# Designing a minibinder against a bacterial four-helix bundle protein

The binder covers a largely helical surface of its target, a bacterial four-helix bundle protein. A tryptophan, several alanines and a leucine form a nonpolar patch there, bordered by acidic and basic side chains.

Target sequence: MKFEDLDVWKRSARLSADIYKALINLKDYGFKDQITRSGLSIPSNIAEGMERESPKECINFLSYAKGSCGELRTQVYIGMDIGYINEQSGKLWINETREISAMLVGLEPISVGHVHMVRALPTGLLGHV

Starting binder sequence: MTLEEVIARIARNPDDVTDDDIRAFVREAERDGSFAKALARLRRRAPLSRKTQYRILEAYFSS

Folding the sequences together gives this model.
Amino acid sequence: MKFEDLDVWKRSARLSADIYKALINLKDYGFKDQITRSGLSIPSNIAEGMERESPKECINFLSYAKGSCGELRTQVYIGMDIGYINEQSGKLWINETREISAMLVGLEPISVGHVHMVRALPTGLLGHV
Amino acid sequence: MTLEEVIARIARNPDDVTDDDIRAFVREAERDGSFAKALARLRRRAPLSRKTQYRILEAYFSS
């Protein structure tokens, strides 16, 4: 089963659509615009990576998708703190971003001389930890 | 209609994508074998609004 398959793309697309629907009536258009952009970027970059023949280009797009996961997670935390996102939805969405990010890390080959492979843990940071 | 023909029709007028176009796209994308790849092809051909992209995703998850 190809990694382009349904799991990571479908989960990220579902998450993005769920957030979009939950916030459809939000009047803070700046926040809504940012969070829906971040959300849609995850499955979009995964799909771009799946279409690339170059492993290097594929890795770049998966890295962009991971970055969008981090952005989305931060925006969900902020939305919870300021009352735009209820606690139950926010916790589910944050957990989903962590799982998606872990799946993306598992798809990337180790790149010699640039970045240490880091474990994606429920409380962990992606990057140099 | 083939997937390429549906994509071409949507790309001709990406600001006025109809529900019929979206249904045809979802149907042909699933027949082609990978909805994710088909959506990526469409996005490369047309500057779709985020609203339209979410309409397409909603149709996919509802089918």

The 63-residue binder meets this surface with its helices 3 and 4. All structures and binding effects here are computed rather than measured, and may be mistaken. Each trial modifies the current lead, the best design so far, and is compared with it.

## Trial 1: A36P

Binder A36, in helix 3, rests against target W9. With A36P, predicted binding improves, and the variant becomes the current lead. Proline keeps W9 and also reaches target M1, L6 and A47, while binder R41 gains contact with target E51. The ring probably fills this nonpolar site better than a methyl group, and proline is often tolerated near the start of a helix.

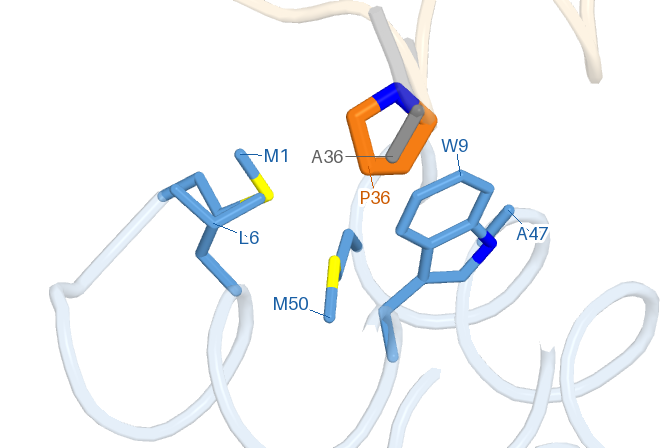
A36P beside target M1, L6, W9 and A47, with the old side chain gray, the new one orange and target residues blue. Only one of the repeated predictions is pictured each time, with dashes for its possible hydrogen bonds; the discussion ignores those that don't recur across predictions.

## Trial 2: Y54F

Binder Y54, in helix 4, lies against target S16, A17, Y20, T36 and L40, hydrogen bonding to S16 and the T36 backbone. Following Y54F, the complex shows essentially unchanged predicted binding, so tyrosine stays. Phenylalanine loses the hydrogen bonds but keeps the same neighbors, suggesting that the ring does most of the work.

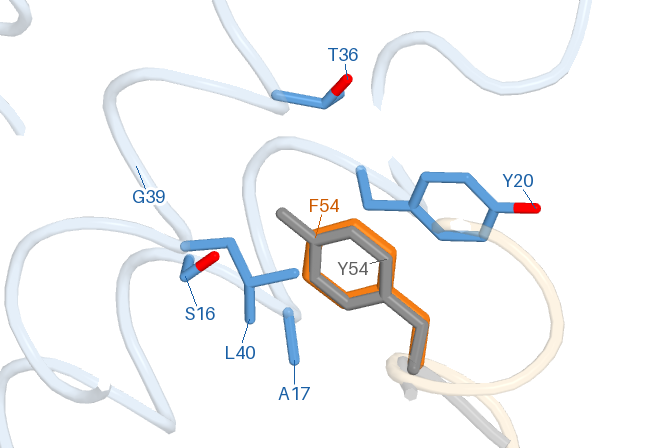
Y54F among target S16, A17, Y20, T36 and L40.

## Trial 3: P36E/E58Y

Binder P36 touches target M1, L6, W9 and A47, and binder E58, in helix 4, forms a salt bridge with target K21. If P36E/E58Y is tested, it should come out far behind the current lead. The model finds no reliable placement for it. A charge in the nonpolar site or the missing salt bridge could be responsible.

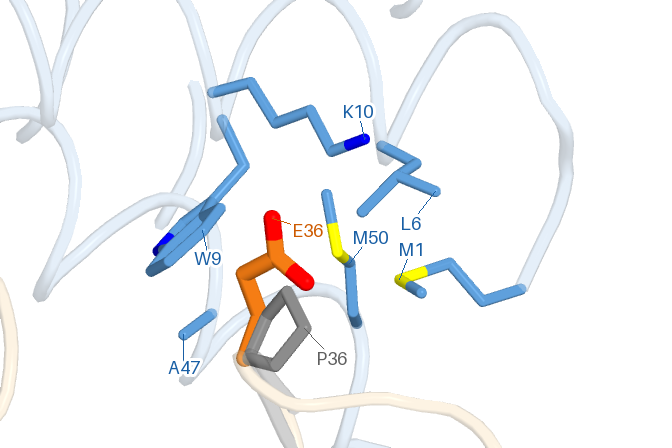
P36E near target M1, L6, W9 and A47.

## Trial 4: Y54N

Binder Y54 again offers its ring and hydroxyl to the site around target S16, Y20 and L40. The Y54N variant is expected to bind the target far worse. Its position on the target becomes uncertain. Since phenylalanine is tolerated, the likely problem is that small, polar asparagine cannot cover the surface an aromatic ring does.

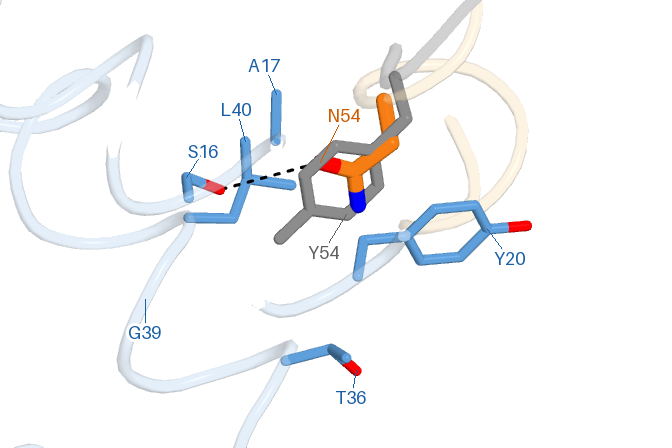
Y54N with target S16, A17, Y20, T36 and L40.

## Trial 5: L57Q/F61L

In binder helix 4, L57 touches target W9 and A13, and F61 touches target A13 and R14. For the binder carrying L57Q/F61L, predicted association is favored over the current lead, and both replacements are kept. Q57 retains W9, while L61 meets target K10, A13 and R14. Binder Q53 gains a hydrogen bond to target S44, and binder A40 reaches target E51. The pair may let the helices settle more closely, though neither replacement can be credited alone.

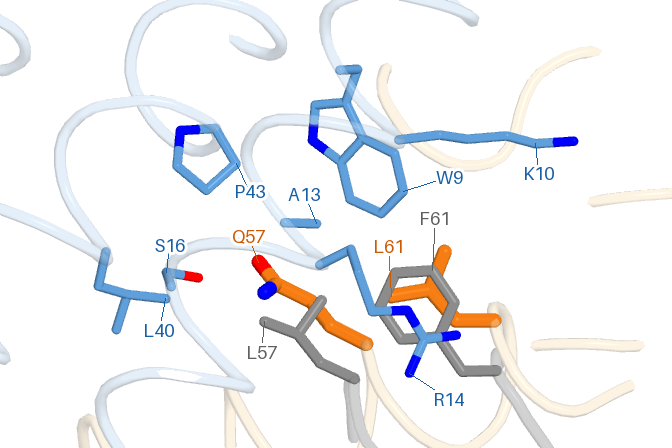
L57Q/F61L alongside target W9, K10, A13 and R14.

## Trial 6: R44D

Binder R44, in helix 3, forms salt bridges with target E48 and E51, near the like-charged target R52. With R44D, predicted binding weakens sharply. No dependable complex emerges. Aspartate presumably trades attraction to two glutamates for repulsion, which the nearby R52 cannot offset.

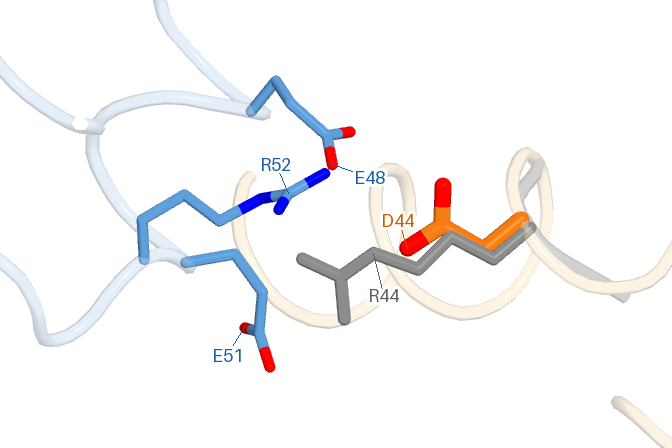
R44D by target E48, E51 and R52.

## Trial 7: R50S/L61E

Binder R50, in helix 4, pairs with target D33 and lies against target L40 and the like-charged R37. Binder L61 touches target K10, A13 and R14. Following R50S/L61E, the complex shows severely impaired predicted binding. The model cannot settle on an arrangement. Serine gives up the salt bridge, and glutamate brings charge to a leucine's packing site, so either could be costly.

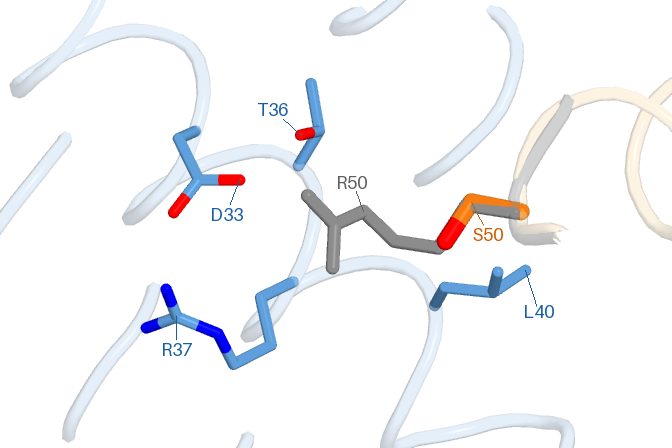
R50S near target D33, T36, R37 and L40.

## Trial 8: L61A

Binder L61 spans target K10, A13 and R14. If L61A is tested, it should fall far behind the current lead. The binder no longer docks convincingly. Alanine is probably too short to cover A13 and the hydrocarbon stems of the two basic side chains.

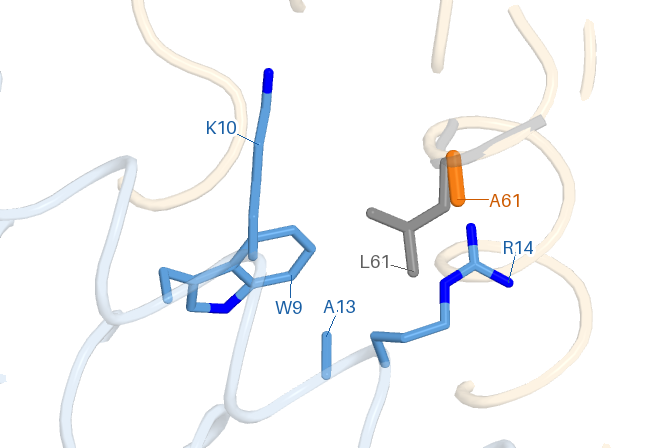
L61A facing target K10, A13 and R14.

## Trial 9: R50Y/Q57M

Binder R50 bridges to target D33, and binder Q57 leans on target W9. The R50Y/Q57M variant is predicted to bind much worse. It has no trustworthy modelled placement. Tyrosine cannot supply the positive charge that complements D33, although methionine's share in the result is unknown.

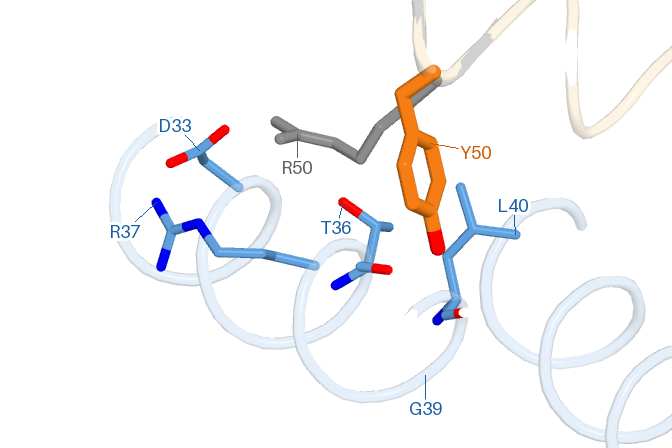
R50Y with target D33, R37 and L40.

## Trial 10: R50I/Q57L

The same binder residues change: R50, touching target D33, R37 and L40, and Q57, touching target W9. For the binder carrying R50I/Q57L, predicted association is disfavored relative to the current lead. I50 keeps R37 and L40, and L57 keeps W9, but the D33 salt bridge disappears. So do the hydrogen bond from binder Q53 to target S44 and the contact of binder L61 with target K10. The remaining packing apparently cannot compensate.

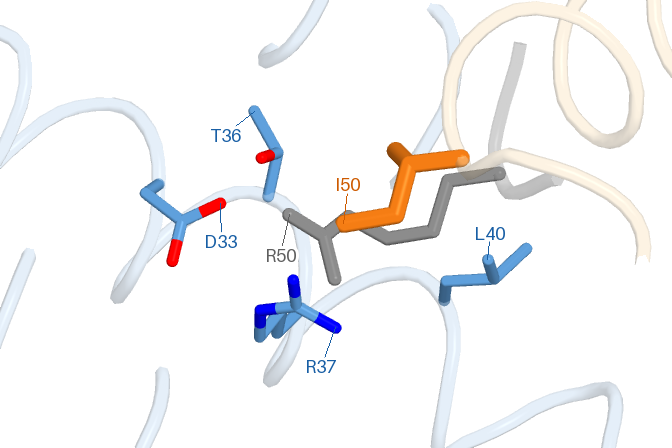
R50I beside target D33, R37 and L40.

## Trial 11: R50I

Here binder R50, the partner of target D33, changes alone. With R50I, predicted binding weakens greatly. The model is left without a clear bound arrangement, which supports a need for arginine's charge and reach. Leucine at binder position 57 seems to soften the loss in the previous trial, for reasons the contacts do not reveal.

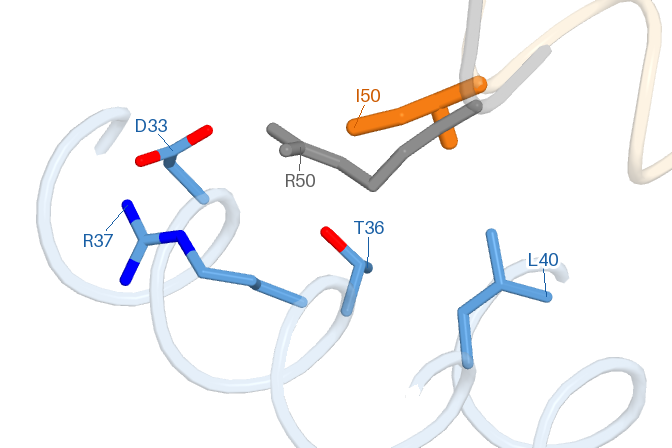
R50I with target D33, T36, R37 and L40.

## Trial 12: E58D/L61I

Binder E58 pairs with target K21, and binder L61 covers target K10, A13 and R14. Following E58D/L61I, the complex shows much poorer predicted binding. Its geometry is unresolved. Both replacements preserve chemical class, but aspartate may fall short of K21, and isoleucine, which branches nearer the backbone, may fit poorly.

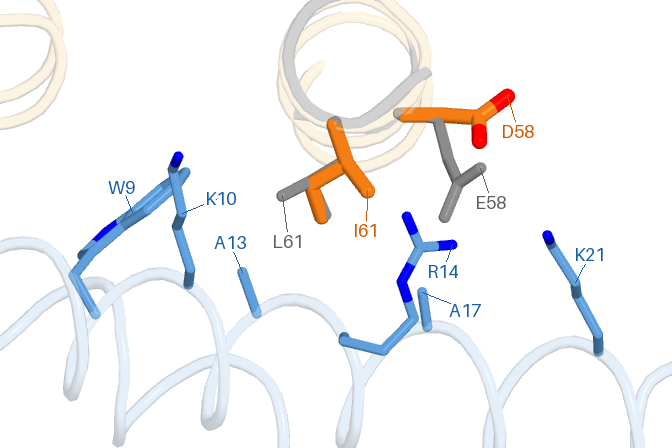
E58D/L61I near target K10, A13, R14 and K21.

## Trial 13: P36A

Binder P36 now nestles among target L6, W9, A47 and M50. If the reversion P36A is tested, it should come out far behind the current lead. No firm placement is found, probably because alanine underfills the site. The starting design does dock with alanine, so the replacements at binder positions 57 and 61 may increase reliance on proline.

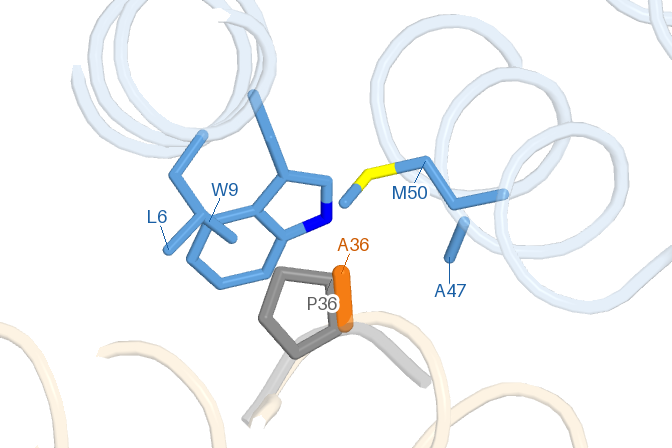
P36A among target L6, W9, A47 and M50.

## Trial 14: Y54F

In the current lead, binder Y54 touches target S16, A17, Y20 and L40 and hydrogen bonds to the T36 backbone, but no longer to S16. The Y54F variant is predicted to bind better, and it becomes the current lead. F54 packs against all these residues, including T36. Binder S34 and P36 gain target M1, and binder R50 gains target T36, while binder R44 loses packing against target E51.

The same replacement is modelled as neutral in trial 2. The hydroxyl may be cheaper to remove once its bond to S16 is gone, which is a reason to retest replacements as their surroundings change.

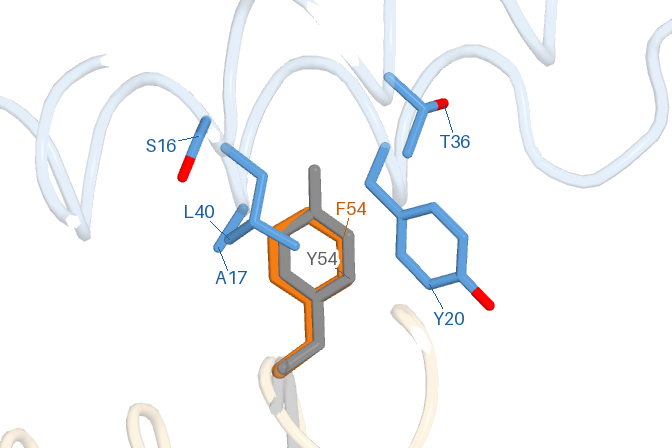
Y54F against target S16, A17, Y20, T36 and L40.

## Trial 15: R50I/E58I

Binder R50 and E58 form salt bridges with target D33 and K21, respectively. For the binder carrying R50I/E58I, predicted association is strongly disfavored. The model cannot place it with confidence. Isoleucine can form neither bridge, but R50I alone is already damaging in trial 11, so this says little about position 58.

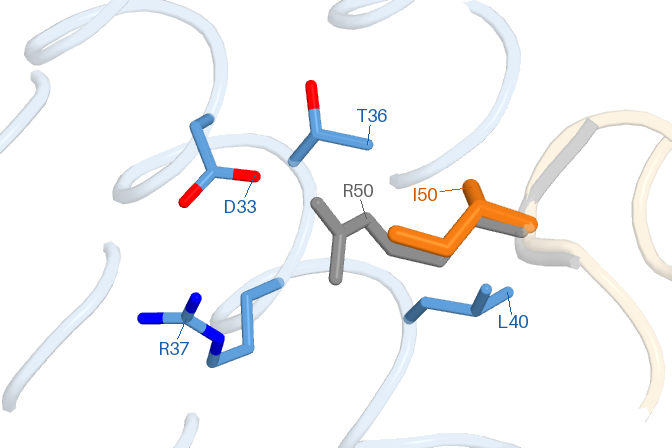
R50I by target D33, T36, R37 and L40.

## Trial 16: S62E

Binder S62, near the end of helix 4, has no lasting contact with the target. With S62E, predicted binding holds steady, and serine stays. Glutamate also finds no partner, so its charge probably has little influence on the interface.

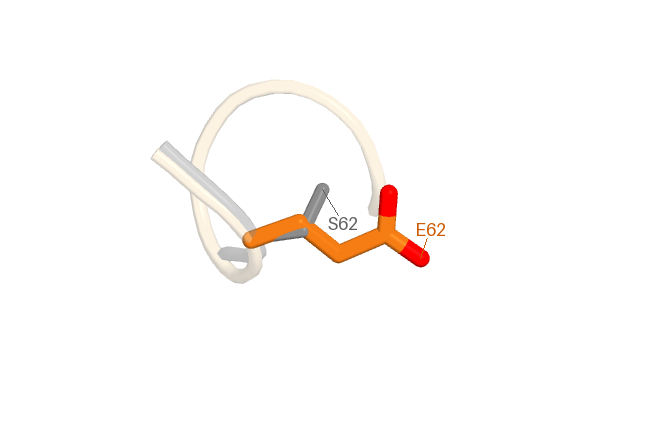
S62E, with no target residue close enough to draw.

## Trial 17: R12A

Binder R12, in helix 1, makes no consistent target contact. Following R12A, the complex shows about the same predicted binding, so arginine is retained. Alanine likewise stays clear of the target. Binder R44 regains packing against target E51, without evident benefit.

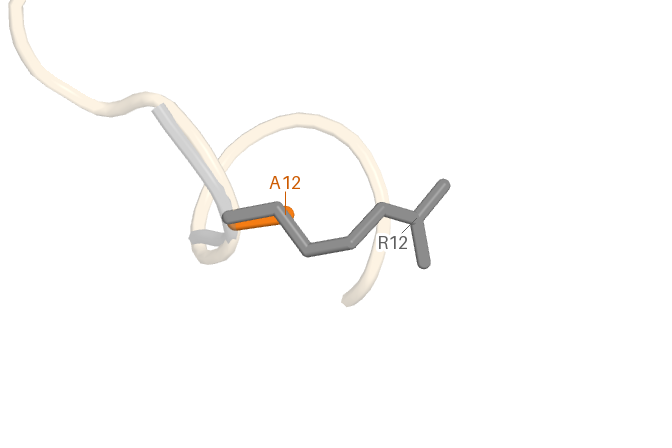
R12A, with no target residue within drawing range.

## Trial 18: Q53E/F54H

Binder Q53 touches target L40 and hydrogen bonds to target S44, while binder F54 covers target S16, A17, Y20, T36 and L40. If Q53E/F54H is tested, it should trail the current lead by a wide margin. No convincing complex is modelled. Glutamate puts a charge beside L40, and histidine offers a smaller, more polar ring; either may disturb the packing.

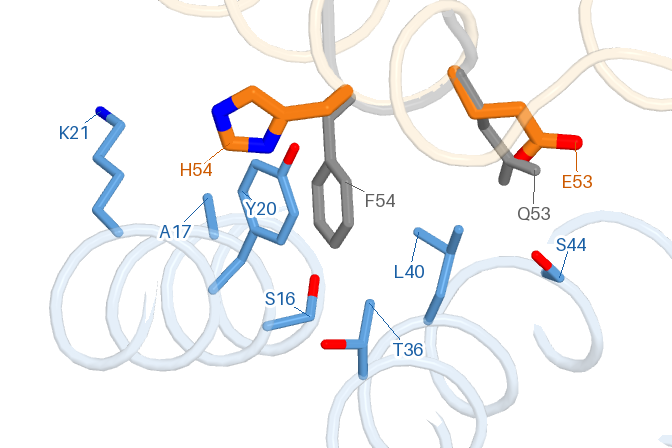
Q53E/F54H near target S16, Y20, L40 and S44.

## What the predictions favor on this target

The best design is the lead from trial 14, carrying A36P/Y54F/L57Q/F61L. Its interface is modelled with confidence, and it is predicted to bind far better than the starting design.

Final binder sequence: MTLEEVIARIARNPDDVTDDDIRAFVREAERDGSFPKALARLRRRAPLSRKTQFRIQEAYLSS

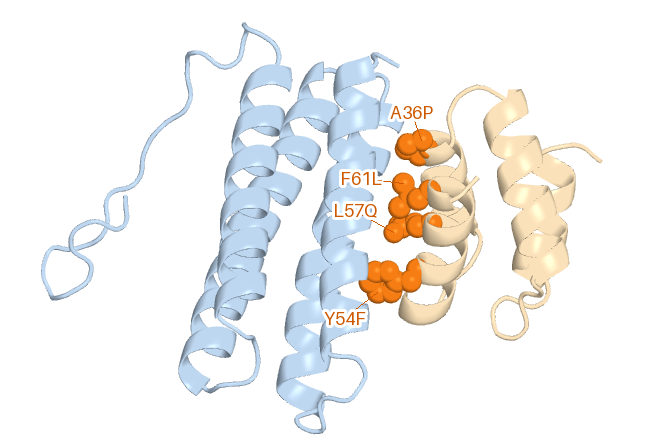
The final complex, with the target pale blue, the binder pale orange and side chains that differ from the start as orange spheres.

The predictions favor well-fitted nonpolar side chains at three binder positions. Position 36 prefers proline against target M1, L6, W9, A47 and M50. Position 54 needs an aromatic ring between target Y20 and L40, with phenylalanine preferred in the final setting. Position 61 suits leucine across target K10, A13 and R14, an arrangement whose gain comes together with binder Q57 beside target W9.

Around this packing, the models favor long, complementary charges: binder R44 for target E48 and E51, and binder R50 for target D33. Binder E58 at target K21 and binder Q53 at target S44 also appear worth keeping, though neither is changed alone. Binder positions 12 and 62 tolerate the replacements tried but offer no gain. The changes to avoid, by these predictions, are shrinking the side chains at binder positions 36, 54 or 61 to alanine or asparagine size, reversing the charge at 44, and removing the charge at 50.